Side-chain changes in a minibinder against a bacterial STAS domain-containing protein

The binder covers a mixed surface on a bacterial STAS domain-containing protein. Helices supply polar and hydrophobic side chains, while the neighbouring loops and strands carry many acidic residues. The binder is a 63-residue minibinder with two helices. All structures and effects described here come from computation, and none was measured in an experiment.

Target sequence: MSDKLVINITKNEADLAEFLLQGQIDEDSTFEEILSSKKSTIIIDFNKVTLINSCGVREWINFLEGVKDCSITYKNCPQVVIEQINMVHGFILPNTSIESFYAPYYSEKADDVLKVLLLSSQVVDGKAPKIEQDGEELEFDAIEAQYFQFLKQKG

Starting binder sequence: SKRATRQALRQSRIAVQKLFRATFFAIMDSGLSEAEKEKRFRKLGSIEYKVSAIFDFLDALVR

Each variant carries one mutation and is compared with the working design, which begins as the starting binder and is replaced only when a variant improves on it.

The first variant changes Glu48 to Leu in the binder's second helix. The glutamate rests against target Asn53 and Ser54 and hydrogen bonds to the backbone and side chain of Ser54. The binder bearing Leu48 is predicted to stick far worse than the working design. It cannot be placed reliably on the target, so its contacts are unknown, but a leucine side chain has no way to make those hydrogen bonds.

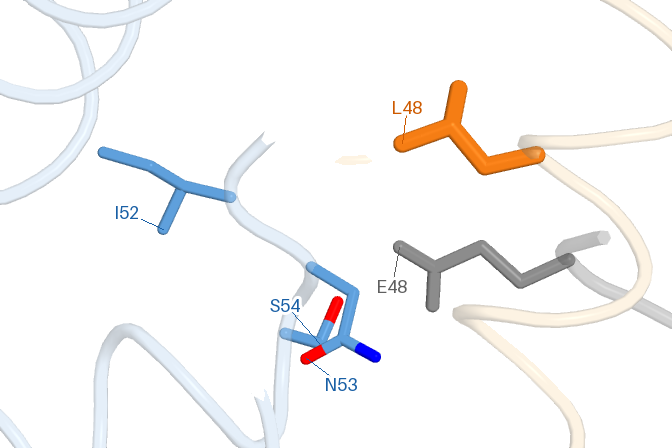
Binder Glu48 to Leu, with the old side chain in gray, the new one in orange and target Ile52, Asn53 and Ser54 in blue. Throughout, dashed lines are the polar contacts of just the one model drawn; the text counts only contacts that most of the models share.

Arg3 to His alters the start of the first helix, where the arginine lies against target Tyr106 and forms salt bridges with Glu139 and Asp141. With this mutation, the binder is expected to grip about as tightly as before. Histidine keeps the Tyr106 contact and hydrogen bonds to Asp141, which may make up for the lost salt bridges. The working design retains Arg3.

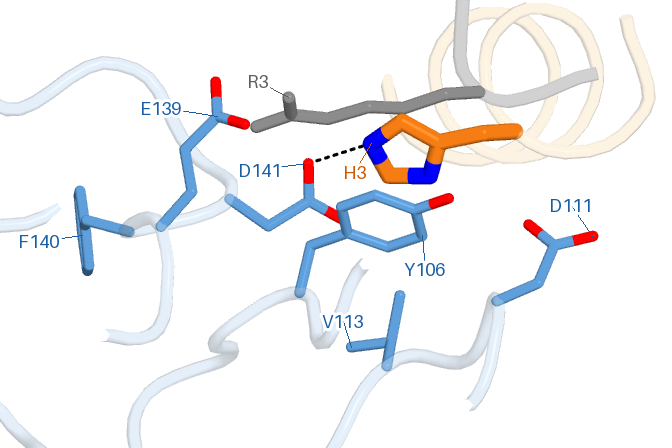
Binder Arg3 to His, near target Tyr106, Glu139 and Asp141.

Glu48 to Asn puts a shorter, neutral amide in place of the carboxylate that bonds to target Ser54. Predicted binding trails that of the working design by a wide margin. No dependable bound structure emerges, and the result suggests that polarity is not enough without the reach or charge of glutamate.

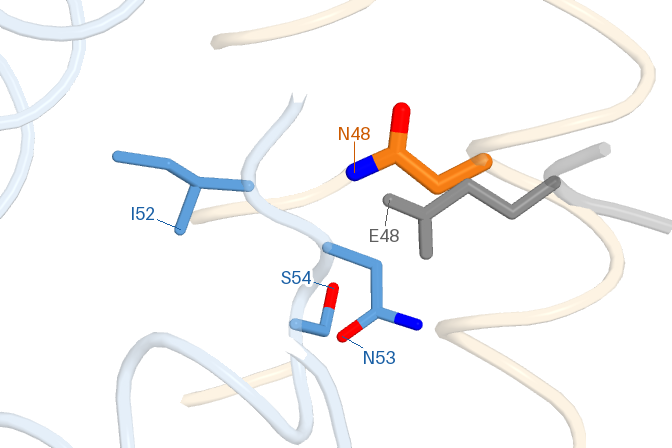
Binder Glu48 to Asn, beside target Ile52, Asn53 and Ser54.

Phe24 to Pro replaces a ring in the first helix that sits against target Ser54 and Arg58. Modelled recognition of the target is much poorer. Proline touches Ser54 but no longer reaches Arg58. It also lacks a backbone amide hydrogen and probably disturbs the helix.

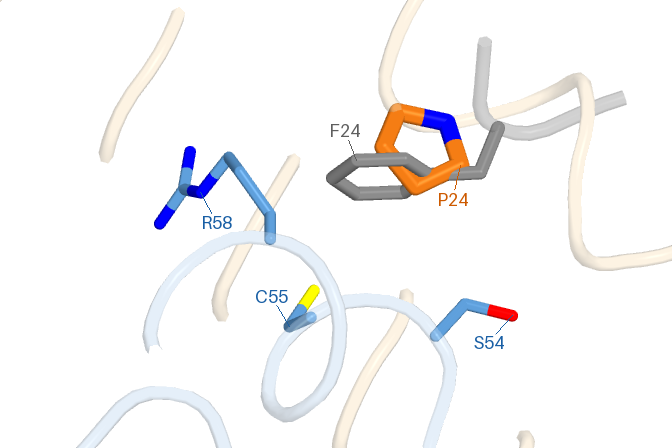
Binder Phe24 to Pro, with target Ser54, Cys55 and Arg58.

Phe24 to Arg exchanges the same ring, with its contacts to target Ser54 and Arg58, for a long cationic side chain. Computed binding drops sharply, and the binder's position on the target becomes uncertain. Repulsion from Arg58 may contribute. Because arginine suits helices well, the two results at this position together point to a need for the ring's packing.

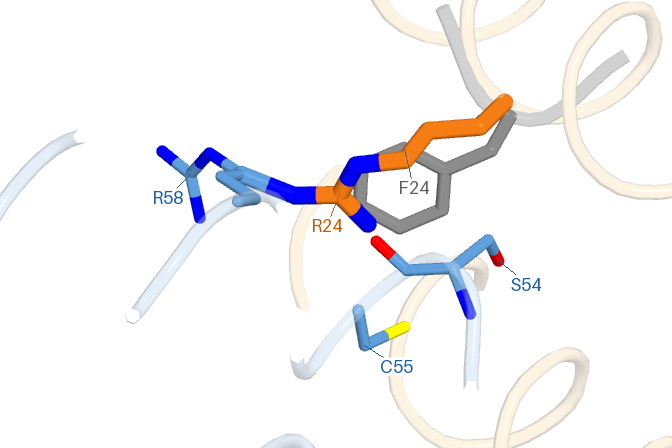
Binder Phe24 to Arg, with target Ser54, Cys55 and Arg58.

Glu48 to Ser places a small hydroxyl side chain where the glutamate meets target Asn53 and Ser54. The binder with Ser48 is predicted to hold on far less well than the working design, and no trustworthy model of the complex results. Leucine, asparagine and serine all lack a carboxylate on a long side chain, which is probably what this site needs.

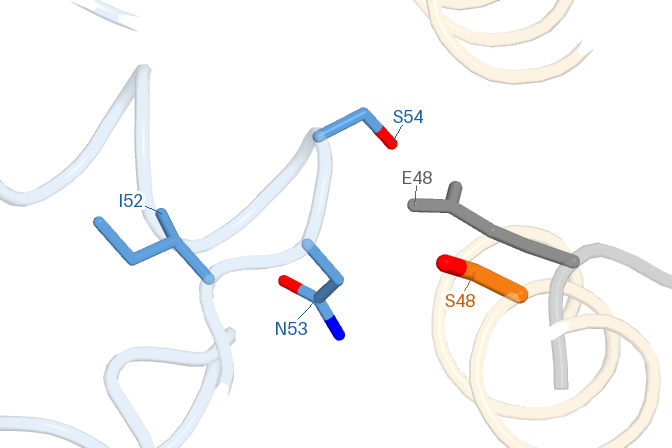
Binder Glu48 to Ser, beside target Ile52, Asn53 and Ser54.

Arg63 to Asn changes the binder's C-terminal residue, which has no lasting contact with the target in the working design. The expected grip is about the same. Asparagine only brushes target Asp112, consistent with a chain end that contributes little, and the mutation is not kept.

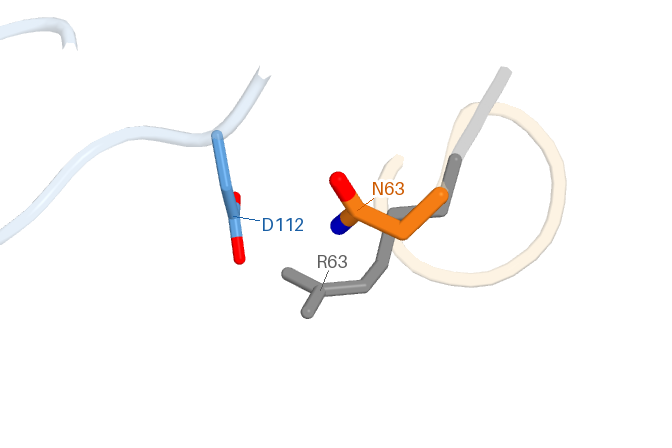
Binder Arg63 to Asn, near target Asp112.

Gln17 to Met affects a first-helix residue that hydrogen bonds to target Gln84 and leans on Met87. Predicted binding resembles that of the working design. Methionine keeps the Met87 contact without the hydrogen bond, while binder Arg10 loses its salt bridge to target Asp141 and gains contact with Gln79. These changes may be minor or may cancel, and Gln17 stays.

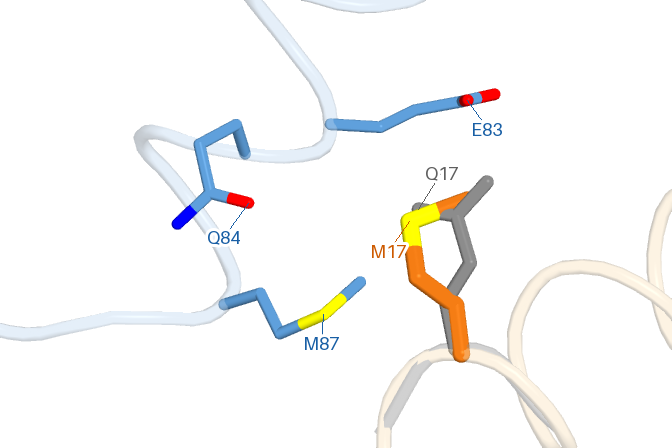
Binder Gln17 to Met, facing target Glu83, Gln84 and Met87.

Arg21 to Ser shortens a side chain in the first helix. The arginine hydrogen bonds to the target's Ile52 backbone, Ser54 and Gln84, and lies along Ser54, Val57, Met87 and Val88. In this variant, computed recognition is poorer. Serine only grazes Ser54 and Met87, and binder Gln17 loses its bond to target Gln84, although binder Phe41 gains contact with target Cys55. Serine appears too short to bridge the site.

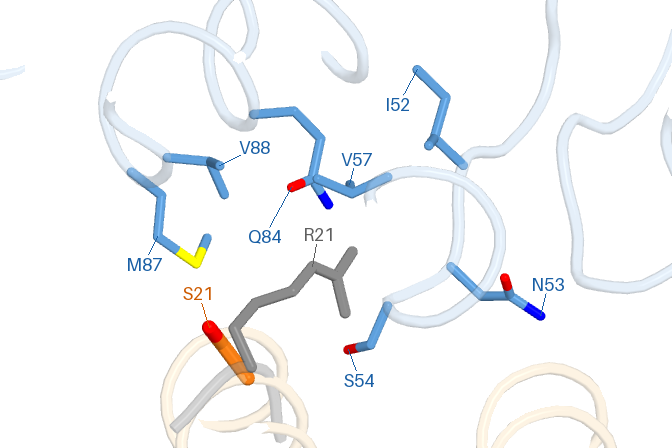
Binder Arg21 to Ser, among target Ile52, Ser54, Val57, Gln84, Met87 and Val88.

Arg6 to Leu replaces a first-helix residue that forms a salt bridge with target Asp111 and hydrogen bonds to its backbone. Predicted binding goes up, and this variant becomes the working design. Leucine itself only skims target Asp112 and Val113. However, binder Lys2 now settles against Asp111 and bonds to its backbone, and binder Arg10 meets target Pro104. The gain may therefore be indirect, with the neighbours fitting better once a competing positive side chain is gone.

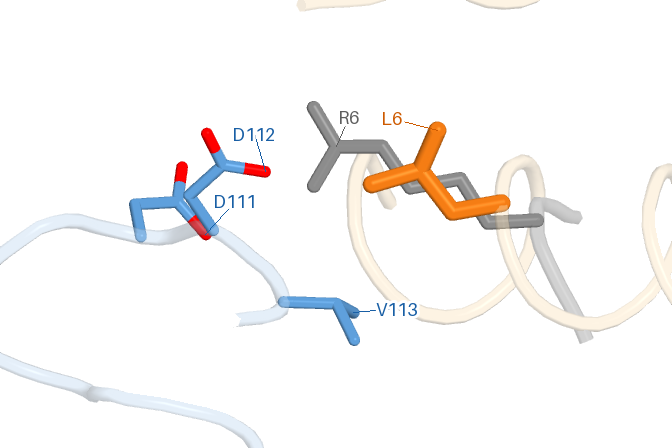
Binder Arg6 to Leu, beside target Asp111, Asp112 and Val113.

Lys2 to Arg changes the residue that now bonds to the backbone of target Asp111 and rests against Asp111 and Asp112. Once this mutation is made, the binder is expected to grip more loosely. Arginine keeps the backbone bond and adds a salt bridge to Asp111, but the packing disappears, as does the contact of binder Arg10 with target Pro104. Close fit seems to matter more here than an added charge pair.

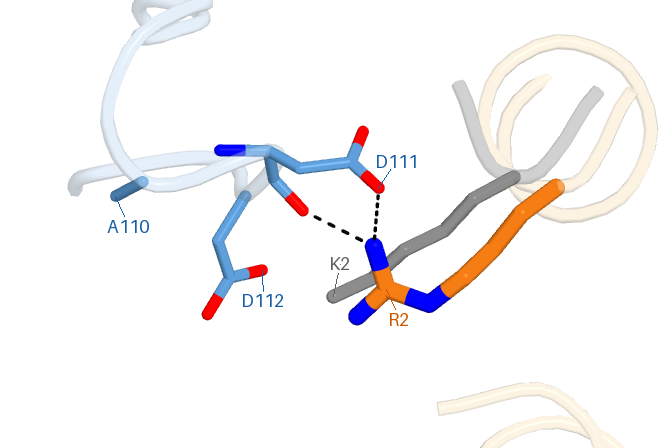
Binder Lys2 to Arg, beside target Ala110, Asp111 and Asp112.

Met28 to Val alters a first-helix residue that has only a glancing contact with target Arg58 in the working design. The binder bearing Val28 is predicted to stick about equally well. Valine makes no persistent contact, while binder Arg3 gains packing with target Glu139 and binder Tyr49 parts from target Met1. The position appears peripheral, and Met28 is retained.

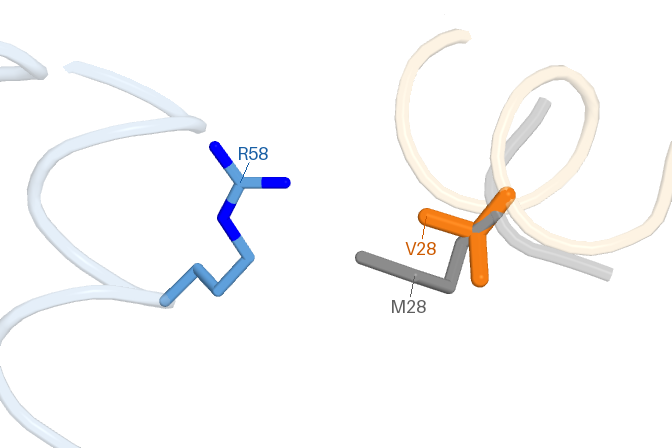
Binder Met28 to Val, near target Arg58.

Phe20 to Thr changes a first-helix residue that hydrogen bonds to target Ser54 through its own backbone. Modelled binding is similar to that of the working design, which keeps Phe20. Threonine makes the same bond, which likely explains the tolerance, although binder Tyr49 again loses touch with target Met1.

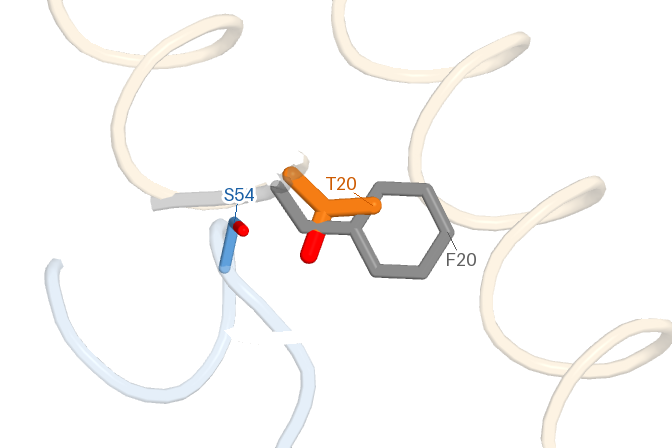
Binder Phe20 to Thr, next to target Ser54.

Arg3 to Leu puts a hydrocarbon where arginine contacts target Tyr106 and pairs with Glu139 and Asp141. Recognition is predicted to be poorer. Leucine preserves only the Tyr106 contact. Since histidine was tolerated in the starting binder and bonded to Asp141, a polar link to this acidic loop seems useful, even without a salt bridge.

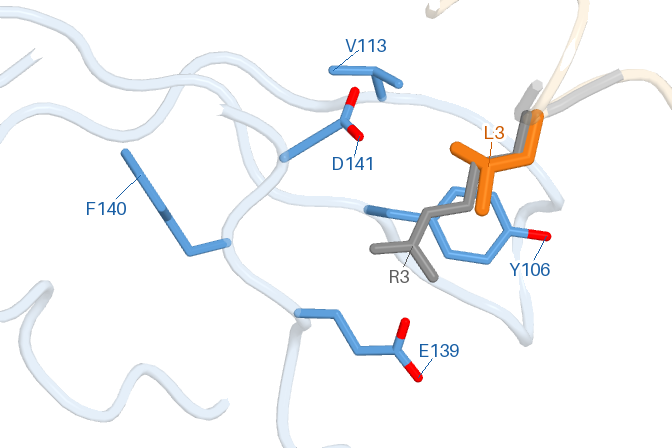
Binder Arg3 to Leu, near target Tyr106, Glu139 and Asp141.

Arg21 to Lys swaps one basic residue for another where arginine bonds to the target's Ile52 backbone, Ser54 and Gln84 and lies against Val57 and Val88. Computed binding goes down. Lysine touches Ser54, Met87 and Val88 but bonds only to Gln84, and binder Gln17 loses its own bond to that residue. Positive charge alone apparently cannot replace the branched hydrogen-bonding group of arginine.

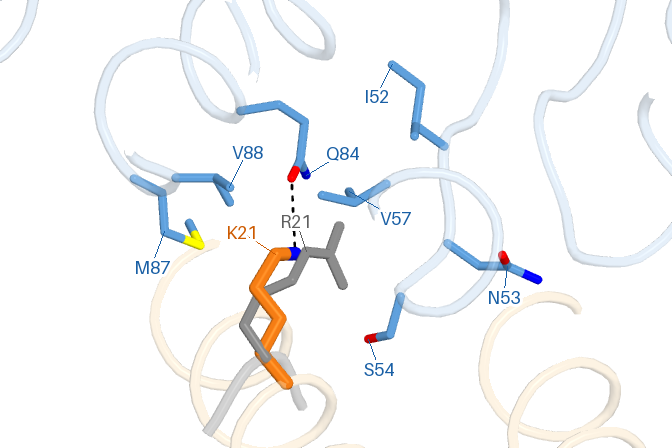
Binder Arg21 to Lys, among target Ile52, Ser54, Val57, Gln84, Met87 and Val88.

Arg21 to Tyr brings an aromatic ring to the same site between target Ile52, Ser54 and Gln84. The binder with Tyr21 is predicted to adhere less well than the working design. Tyrosine packs broadly across Ser54, Val57, Gln84, Met87 and Val88 and bonds to Gln84, while binder Tyr49 loses a bond to target Gln24. Serine, lysine and tyrosine all forfeit the hydrogen bonds to Ile52 and Ser54, a plausible common cause of their losses.

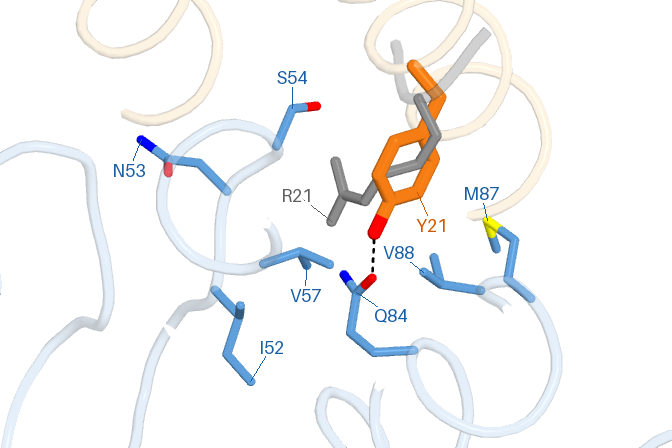
Binder Arg21 to Tyr, among target Ile52, Ser54, Val57, Gln84, Met87 and Val88.

Tyr49 to Lys changes a second-helix residue that contacts target Met1, Gln24, Asp26 and Leu51 and hydrogen bonds to Gln24 and Asp26. The binder is expected to grip more tightly, and the mutation joins Leu6 in the working design. Lysine stays against Asp26 and Leu51 and forms a salt bridge with Asp26. Matching the charge of this acidic loop probably outweighs what is lost, including the bond from binder Gln17 to target Gln84 and the packing of binder Phe41 against target Cys55 and Arg58.

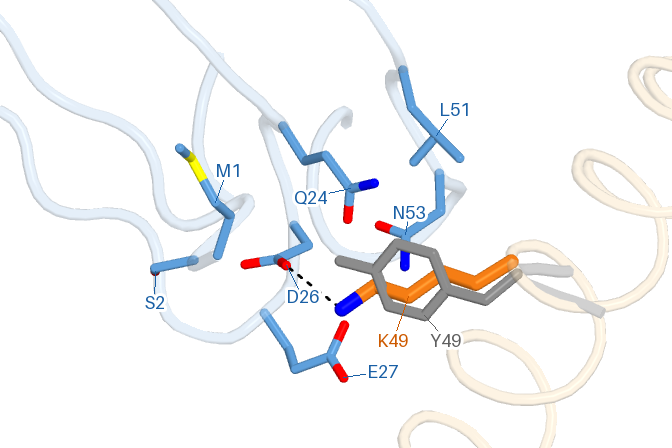
Binder Tyr49 to Lys, with target Met1, Gln24, Asp26 and Leu51.

Phe41 to Ala removes a second-helix ring that now makes only light contact with target Cys55 and Arg58. Predicted binding surpasses that of the working design, and the mutation is kept. Alanine scarcely reaches Cys55, while binder Lys49 gains a hydrogen bond to target Gln24. The contacts at position 41 do not explain the gain, although less bulk may let the helix sit more favorably.

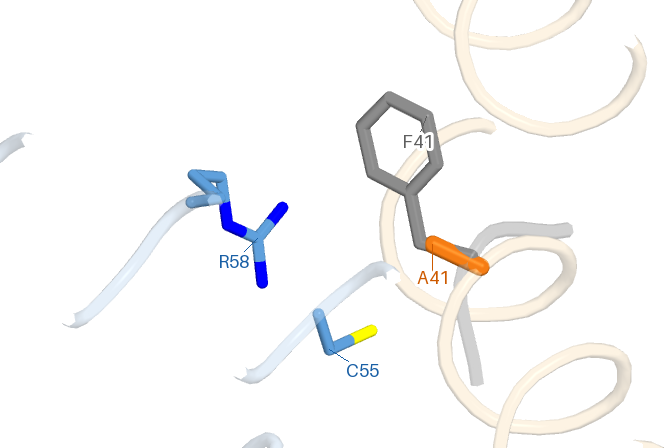
Binder Phe41 to Ala, near target Cys55 and Arg58.

The best design overall combines Arg6 to Leu, Tyr49 to Lys and Phe41 to Ala. It is predicted to bind far better than the starting binder, and its interface is modelled with confidence.

Final binder sequence: SKRATLQALRQSRIAVQKLFRATFFAIMDSGLSEAEKEKRARKLGSIEKKVSAIFDFLDALVR

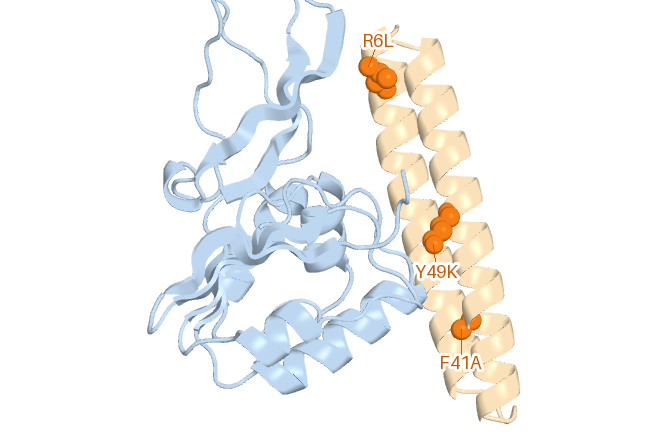
The whole final complex, with the target in pale blue, the binder in pale orange and the side chains that differ from the start as orange spheres.

The predictions favor a binder that engages the target from Ile52 to Arg58 with three particular side chains. Glu48 supplies a carboxylate for Ser54, Arg21 links the Ile52 backbone and Ser54 to Gln84, and Phe24 lays a ring against Ser54, Cys55 and Arg58. Every replacement tried at these binder positions lowers predicted binding, most severely at 48 and 24.

Around this core, the target's acidic patches favor well-placed basic or polar residues: lysine at binder position 49 for Asp26, lysine at position 2 for Asp111, and arginine or histidine at position 3 for Asp141. In the final model, binder Arg10, Glu38, Arg42 and Arg63 also pair with target Asp141, Arg58, Asp28 and Asp112, respectively, although no variant shows these pairs to be necessary. Leucine is preferred to arginine at binder position 6 and alanine to phenylalanine at 41, while positions 17, 20, 28 and 63 tolerate the substitutions tried. The predictions argue against leucine or short neutral residues at 48, proline or arginine at 24, giving up the hydrogen bonds of Arg21 for charge or bulk alone, leucine at 3 and arginine at 2.